Side-chain swaps in a nanobody against a Sphingomonas BolA protein

The target is a BolA-family transcriptional regulator from Sphingomonas: MPMEGDEIAALIRAGIPDAEVEMTDLAGDKDHWSARVTSASFAGMPRVRQHQAVYAALGGRMGGVLHALQLTTAIPK

The starting nanobody binder, numbered sequentially along its chain: QVQLVESGGGLVQAGGSLRLSCAASGSISSIILMGWYRQAPGKERELVAAILTSRRMTYYADSVKGRFTISRDNAKNTVYLQMNSLKPEDTAVYYCAADLRSESGLYWGQGTQVTVSS

This is the structural model for those sequences.
């Protein structure tokens, strides 16, 4: 069952409450997504740990099946 | 705008049960997720359980799996947290939160205290 972009974003925000999430459906198929996740909580983390935090917010439900997620993390300006 | 009102907190002995309720009002048709968070003194607020409104997909923190159940009454726009087999480490202020698809940030309730005595 494919997920909508706003559902994925809501799961990310549930795990990272201050996150701003921008979802893009790369192929129009609701199966290949790009996510841009901006959070102040990423400050002081290496990029790998920032990505791990997003995957943790998704991982028990989506990490094994959403392998086609392109992820960008950022810190607010 | 959404308003969230929590109820059901209190003092309970270890091993006991409580049921928290969160009633949502206002622009409730935009809610895509509701959840329960908790914050113990000196600790950061942590996600305990969440439910998507669109497909009844649930999330639970590992520390509460098998003991806590989140559920939603669609007719009342109310979410519940059934807390069983409570432990002293579950002591915290519990907050209801709602995520609206068209707005940034989560809406938060005022919190309800849960204290589990040994």
């Amino acid at each position: 069952m494919p997920m909508e972009g706003d559902e994925i974003a809501a799961l990310i925000r549930a795990g990272i409450p201050d996150a701003e999430v921008e979802m893009t459906d790369l192929a129009g198929d609701k199966d290949h997504w790009s996510a841009r996740v901006t959070s102040a909580s990423f400050a002081g983390m290496p990029r790998v740990r920032q990505h791990q935090a997003v995957y943790a917010a998704l991982g028990g439900r989506m990490g094994g099946v959403l392998h086609a997620l392109q992820l960008t993390t950022a810190i607010p300006k | 705008q959404v308003q969230l009102v929590e109820s059901g907190g209190g003092l309970v002995q270890a091993g006991g049960s409580l049921r928290l309720s969160c009633a949502a009002s206002g622009s409730i048709s935009s809610i895509i997720l509701m959840g329960w968070y908790r914050q113990a003194p000196g600790k950061e607020r942590e996600l305990v359980a969440a439910i998507l409104t669109s497909r009844r997909m649930t999330y639970y923190a590992d520390s509460v799996k098998g003991r806590f159940t989140i559920s939603r009454d669609n007719a009342k726009n109310t979410v519940y947290l059934q807390m069983n087999s409570l432990k002293p480490e579950d002591t915290a202020v519990y907050y209801c939160a709602a995520d609206l698809r068209s707005e940034s940030g989560l809406y938060w309730g005022q919190g309800t205290q849960v204290t589990v005595s040994s």

All structures and all changes in binding described here are computed predictions, unconfirmed by measurement.

With the starting binder as the template, how does a candidate carrying Leu52Tyr/Met57Tyr/Arg101Lys compare?

Result: It comes out far behind in the prediction. In the template's CDR2, Leu52 rests against target Glu7 and Leu11, and Met57 against target Met3 and Arg61; in CDR3, Arg101 forms a salt bridge with target Asp6. The candidate cannot be placed reliably, so its contacts offer no explanation.

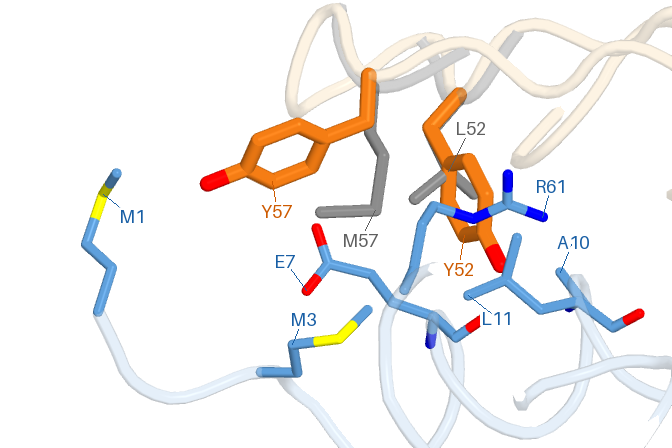
Leu52Tyr/Met57Tyr laid onto the template's pose near target Met3, Glu7, Leu11 and Arg61, with old side chains gray, new ones orange and target residues blue. Here and below, any dashes link polar atoms that lie close in one sampled model; the description keeps to bonds found in a majority of the models.

What happens with Ile32Asn/Ser54Lys?

Result: This candidate ranks lower. Ile32, in CDR1, lies against the target helix at Asp6, Glu7 and Ala10, whereas polar asparagine only grazes it. Lys54 gives up serine's hydrogen bond to target Glu7 without forming a salt bridge. Either loss could matter.

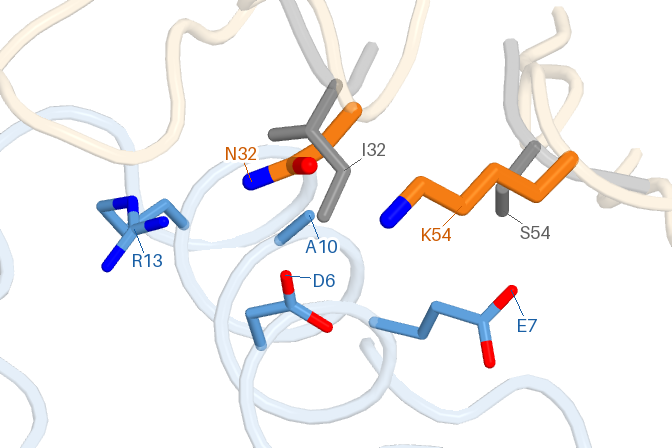
Ile32Asn/Ser54Lys beside target Asp6, Glu7 and Ala10.

How does Ile32Phe/Arg55Gln/Tyr59Ile fare?

Result: It ranks far lower. The swaps enlarge the side chain facing target Ala10, remove a CDR2 arginine's salt bridge to target Glu7, and replace a tyrosine that brushes target Arg61. No dependable pose emerges, leaving the cause open.

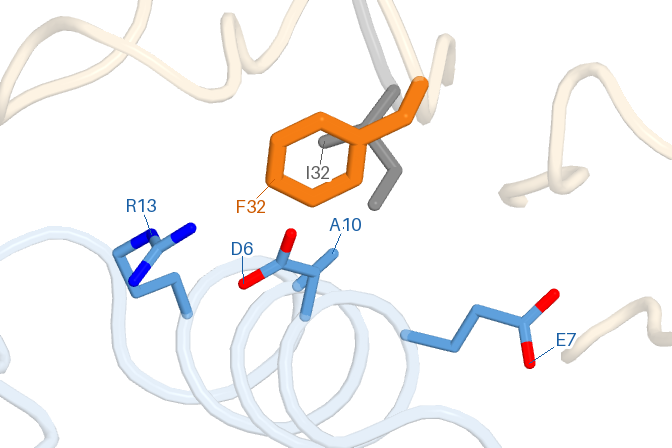
Ile32Phe with target Asp6, Glu7, Ala10 and Arg13.

What does Asp99Ile/Arg101Ser do in CDR3?

Result: The candidate comes out ahead in the prediction and becomes the template. The binder gives up salt bridges to target Arg13 and Asp6, and Ser101 hardly reaches the latter. However, Ile99 lies across target Ala10, Arg13 and Ala14, and the backbone of binder Leu100, Glu103 and Gly105 now hydrogen-bonds to Arg13. Nonpolar packing and backbone bonds plausibly outweigh the charge pairs, which are often weak when exposed to water.

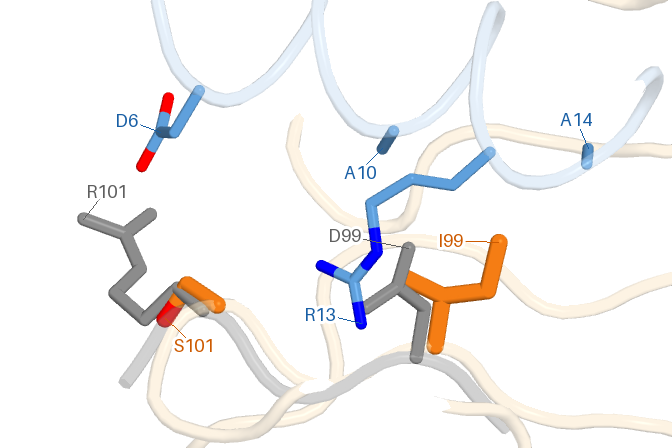
Asp99Ile/Arg101Ser beside target Asp6, Ala10, Arg13 and Ala14.

Where does Thr58Ser/Ile99Leu rank against this template?

Result: Far lower. The backbone hydrogen bond from binder position 58 to target Arg61 disappears, while Leu99 touches the same three target residues as isoleucine. Both swaps remove a branch near the backbone, which might alter loop shape, but the contacts hardly explain so large a drop.

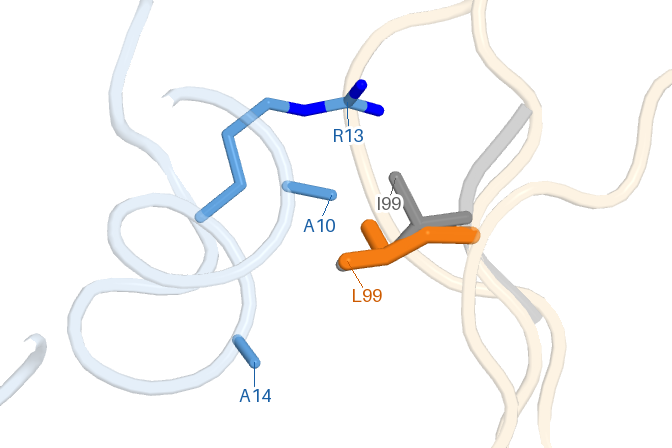
Ile99Leu against target Ala10, Arg13 and Ala14.

What is the effect of Leu33Trp/Thr58Tyr?

Result: The prediction puts it far behind. The template's Leu33, in CDR1, sits on a nonpolar patch of target Ala10, Leu11 and Ala14, and its Thr58 bonds to target Arg61. Two large rings may crowd these sites, though without a trustworthy pose that is conjecture.

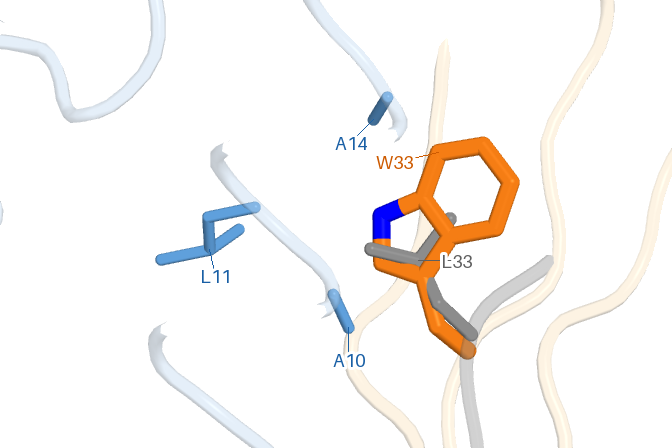
Leu33Trp at target Ala10, Leu11 and Ala14.

How does Ser54Arg/Tyr59Gln compare?

Result: It ranks higher, and both CDR2 swaps are carried forward. Arg54 trades serine's hydrogen bond to target Glu7 for a salt bridge with target Asp6. Where tyrosine made only glancing contact, Gln59 hydrogen-bonds to the target's Ala57 backbone and Arg61. These polar links apparently outweigh the lost contact between framework Leu47 and target Ala14.

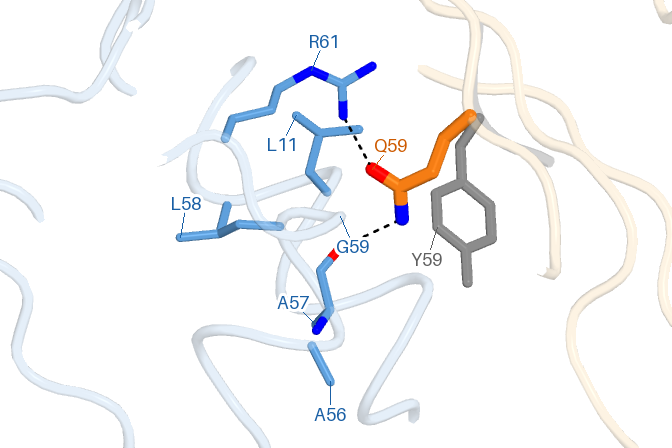
Tyr59Gln near target Ala56, Ala57, Gly59 and Arg61.

What follows from Gln59Ile/Gly105Leu?

Result: The candidate comes out behind in the prediction. Ile59 reaches target Leu11, but its side chain cannot make glutamine's hydrogen bonds. Leu105 loses glycine's backbone bond to target Arg13, although binder Ser104 gains one. The added nonpolar contact seems insufficient compensation.

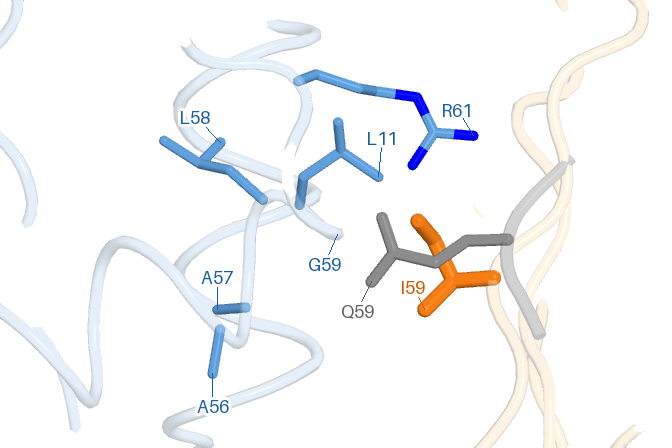
Gln59Ile with target Leu11, Ala57 and Arg61.

How does Met57Trp/Leu100Val/Ser104Lys fare?

Result: This one comes out ahead in the prediction and is the new template. Trp57 lies against target Leu11 and Arg61, where methionine touched Met3 and Arg61. Val100 keeps the backbone bond to target Arg13. Lys104 forms a salt bridge with Glu20 on a target strand, whereas serine only skimmed Arg13. The broad ring and the new charge pair may both contribute.

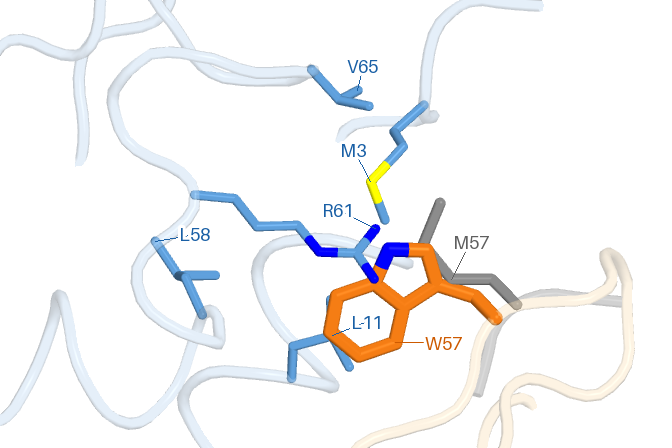
Met57Trp near target Met3, Leu11, Leu58 and Arg61.

What about Glu103Tyr/Lys104Trp?

Result: It ranks lower. Tyr103 retains the backbone bond to target Arg13 and Trp104 adds one, but binder Val100 loses its own. The salt bridge to target Glu20 also goes, a likely cost of removing lysine's charge.

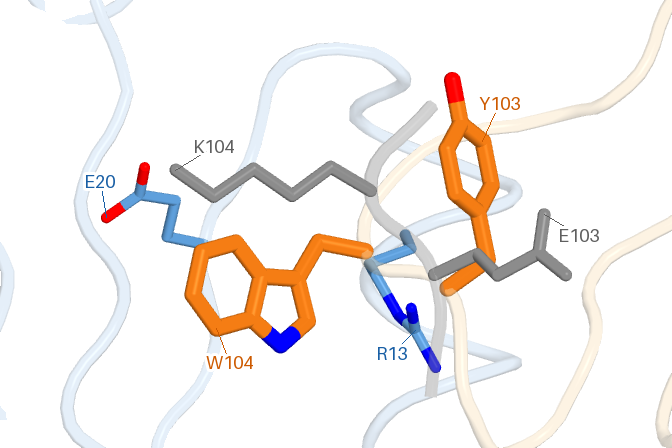
Glu103Tyr/Lys104Trp beside target Arg13 and Glu20.

Where does Ile99Phe/Leu106Ser land?

Result: Behind the template in the prediction. Phe99 keeps isoleucine's contacts with target Arg13 and Ala14 but misses Ala10. Leu106 rested on target Pro17, while the small, polar serine makes no lasting contact. Reduced nonpolar coverage is a reasonable explanation.

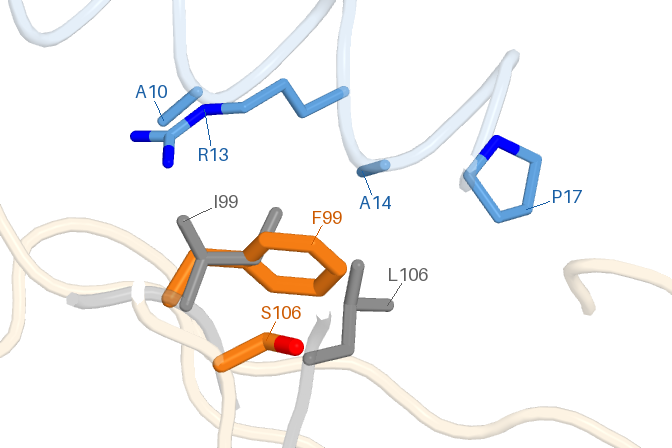
Ile99Phe/Leu106Ser with target Ala10, Arg13, Ala14 and Pro17.

What does Trp57Glu/Ile99Asp do?

Result: The candidate ranks lower. Glu57 and Asp99 form salt bridges with target Arg61 and Arg13, respectively, but relinquish target Leu11 and Ala14. Binder Val100 also loses its backbone bond to Arg13. Matching the arginines' charge appears not to repay these losses.

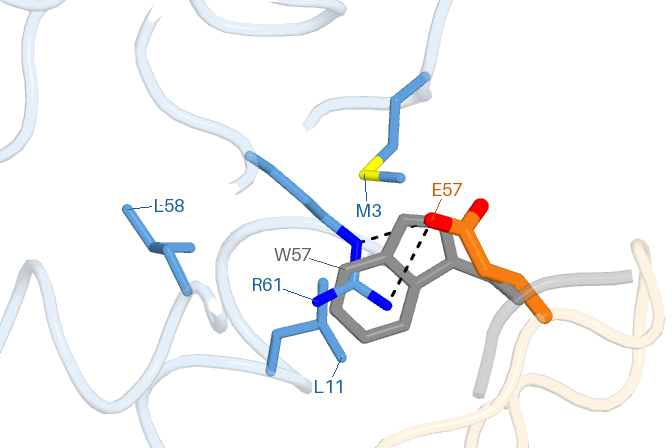
Trp57Glu near target Met3, Leu11 and Arg61.

How does Leu33Met/Leu106Arg compare?

Result: It falls far behind in the prediction. Met33 keeps target Ala10 and Ala14 but loses Leu11, and binder Ile32 slips off Ala10. Arg106 still touches target Pro17 and adds hydrogen bonds to the target backbone, yet brings its positive charge close to Arg13. Repulsion and looser CDR1 packing could both be involved.

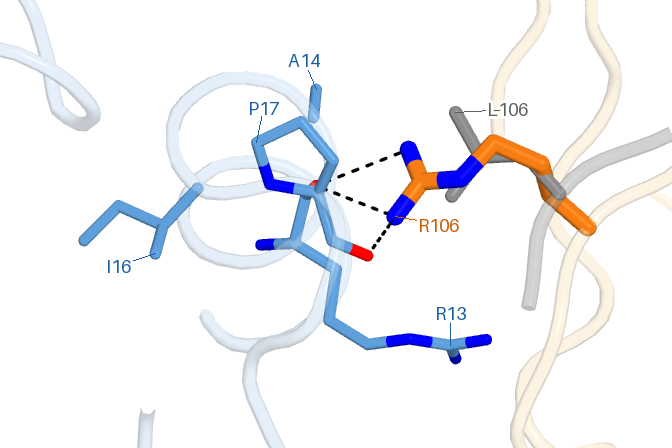
Leu106Arg beside target Arg13, Ala14 and Pro17.

What happens with Ile32Gly/Arg55Leu/Val100Ser?

Result: It ranks far lower. Gly32 has no side chain to cover the target helix. Leu55 still touches target Met3, but lacks arginine's bonds to the Met1 and Pro2 backbone and its salt bridge to Glu7; binder Arg54 moves from Asp6 to Glu7. In CDR3, positions 100 and 105 lose their backbone bonds to target Arg13, and Lys104 its bridge to target Glu20. The losses are too widespread to assign to one swap.

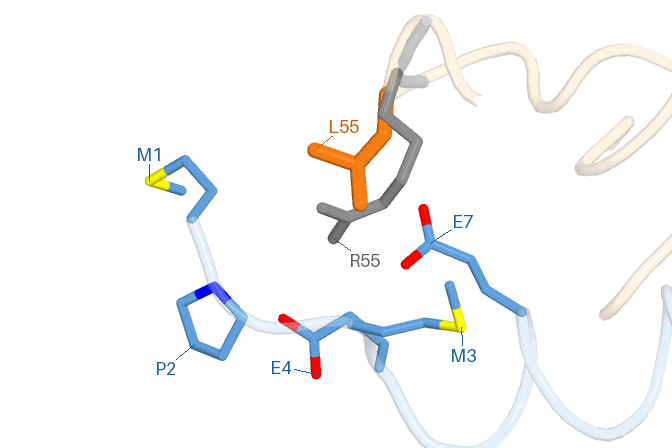
Arg55Leu near target Met1, Pro2, Met3 and Glu7.

What is the outcome of Leu52Trp/Gly105Arg?

Result: The prediction places it far behind. Arg105 preserves the backbone bond to target Arg13, and Trp52 adds target Ala10 to leucine's contacts with Glu7 and Leu11. Binder Leu33, however, loses its whole patch of Ala10, Leu11 and Ala14. The larger ring may gain its contact by displacing this neighbor.

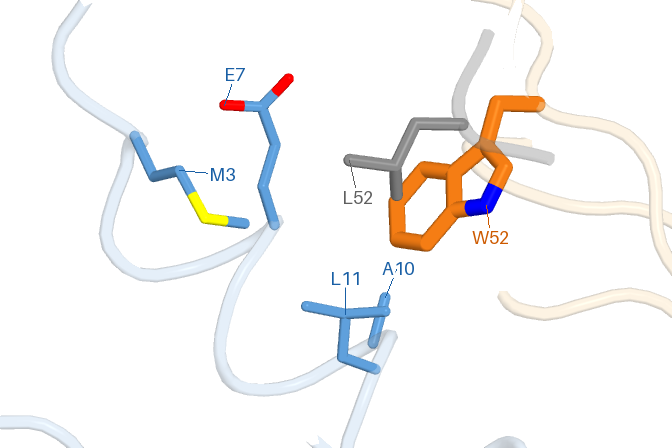
Leu52Trp against target Glu7, Ala10 and Leu11.

How does Arg55Ile/Trp57Ile fare?

Result: It ranks about level with the template, which is retained. Ile55 leans on target Met1 and Met3, and Ile57 on Met3 in place of Leu11 and Arg61. Binder Arg54 leaves target Asp6 and takes over the bonds to Glu7 and the Pro2 backbone. That shift and the methionine packing may offset what is lost.

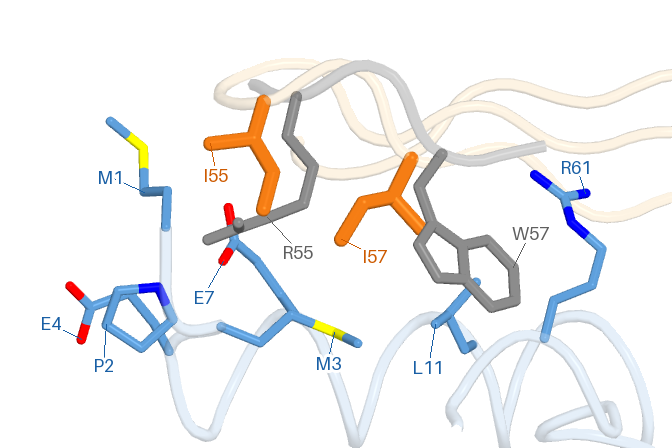
Arg55Ile/Trp57Ile with target Met1, Met3, Glu7, Leu11 and Arg61.

What does Trp57Asp/Lys104Gly/Gly105Arg change?

Result: The candidate comes out behind in the prediction. Asp57 pairs with target Arg61 but leaves Leu11. Gly104 exchanges the bridge to target Glu20 for a backbone bond to Arg13, while binder positions 100, 103 and 105 all lose theirs. Moving the glycine may reshape CDR3, although the swap at 57 could also contribute.

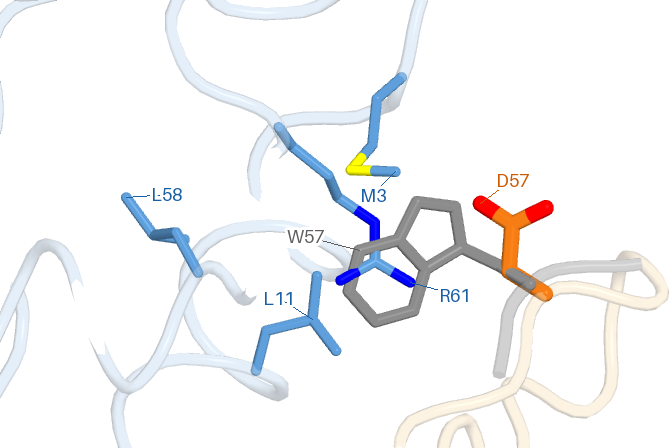
Trp57Asp near target Leu11, Leu58 and Arg61.

Where does Arg55Asp/Gln59Phe/Ile99Trp rank?

Result: Far lower than the template. Asp55, now sharing the charge of arginine's former partner, target Glu7, only brushes Met1; binder Arg54 takes up Glu7. Phe59 touches target Gly59 but lacks the template's hydrogen bonds to the target backbone at Ala57 and Gly59. Trp99 keeps target Ala10 and Ala14 but not Arg13. Binder Ile32, Leu33 and Leu52 also shed contacts, suggesting a poorer fit along the helix.

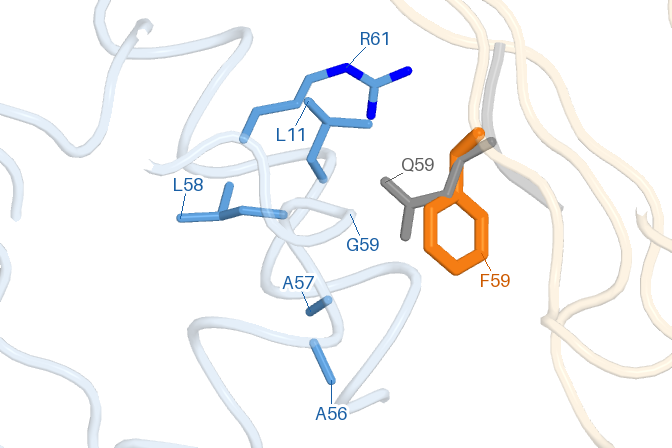
Gln59Phe beside target Ala57, Gly59 and Arg61.

How does Trp57Glu/Gln59Tyr/Ile99Asp compare?

Result: It comes out far behind in the prediction. Asp99 again bridges to target Arg13 and leaves Ala14, but Glu57 now scarcely reaches target Arg61, and Tyr59 holds no stable contact. Trp57Glu/Ile99Asp alone fell less far, so in this background Gln59Tyr adds a penalty, probably through the loss of glutamine's hydrogen bonds.

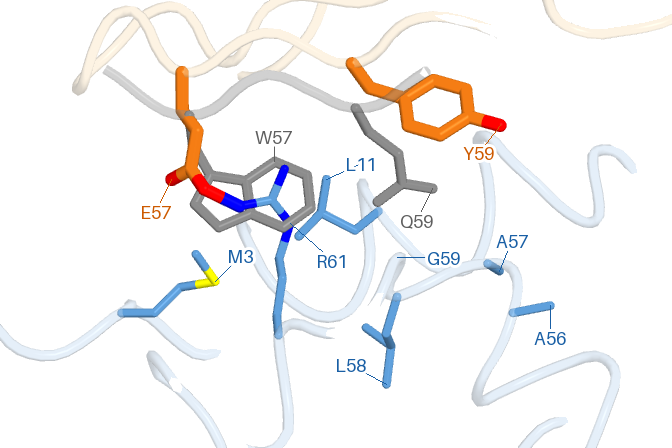
Trp57Glu/Gln59Tyr with target Met3, Ala57, Gly59 and Arg61.

The best design overall carries Ser54Arg/Met57Trp/Tyr59Gln/Asp99Ile/Leu100Val/Arg101Ser/Ser104Lys. It ranks far higher than the starting binder, and its predicted interface is confident.

Its sequence: QVQLVESGGGLVQAGGSLRLSCAASGSISSIILMGWYRQAPGKERELVAAILTRRRWTQYADSVKGRFTISRDNAKNTVYLQMNSLKPEDTAVYYCAAIVSSEKGLYWGQGTQVTVSS

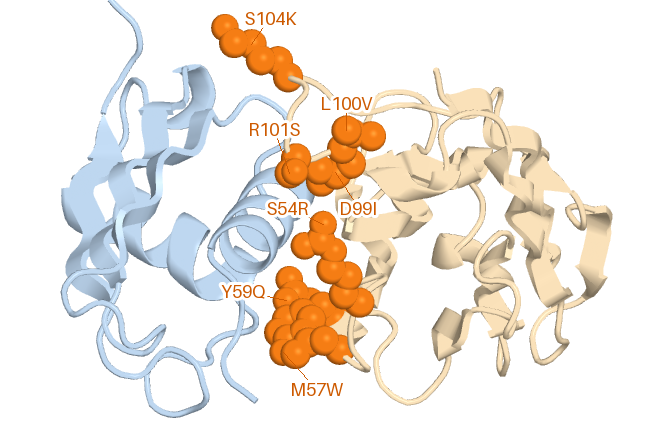
The whole final complex, with the target pale blue, the binder pale orange and side chains that differ from the start as orange spheres.

What does this target want from a binder? Since the swaps came in groups, most preferences for single positions are inferences. The predictions favor medium-sized aliphatic side chains on the target helix around Ala10, Leu11 and Ala14, supplied by binder Ile32, Leu33, Leu52 and Ile99. Binder Leu106 extends this cover to target Pro17, and framework Tyr37 hydrogen-bonds to the target's Ala14 backbone.

Around that core, they favor arginine in CDR2 facing target Asp6 and Glu7, glutamine at binder position 59 for bonds to the target backbone, and lysine at 104 facing target Glu20. Binder position 57 suits a nonpolar side chain, and isoleucines at 55 and 57 together do about as well as arginine and tryptophan. Target Arg13 seems best held by the CDR3 backbone at 100, 103 and 105, with glycine kept at 105.

The predictions argue against aromatic rings at binder positions 32, 33, 52 and 99, small or polar replacements at 32 and 106, and arginine at 106 beside target Arg13. They also discourage changing Thr58, and trading nonpolar packing at 57 and 99 for acidic side chains, even when those form salt bridges.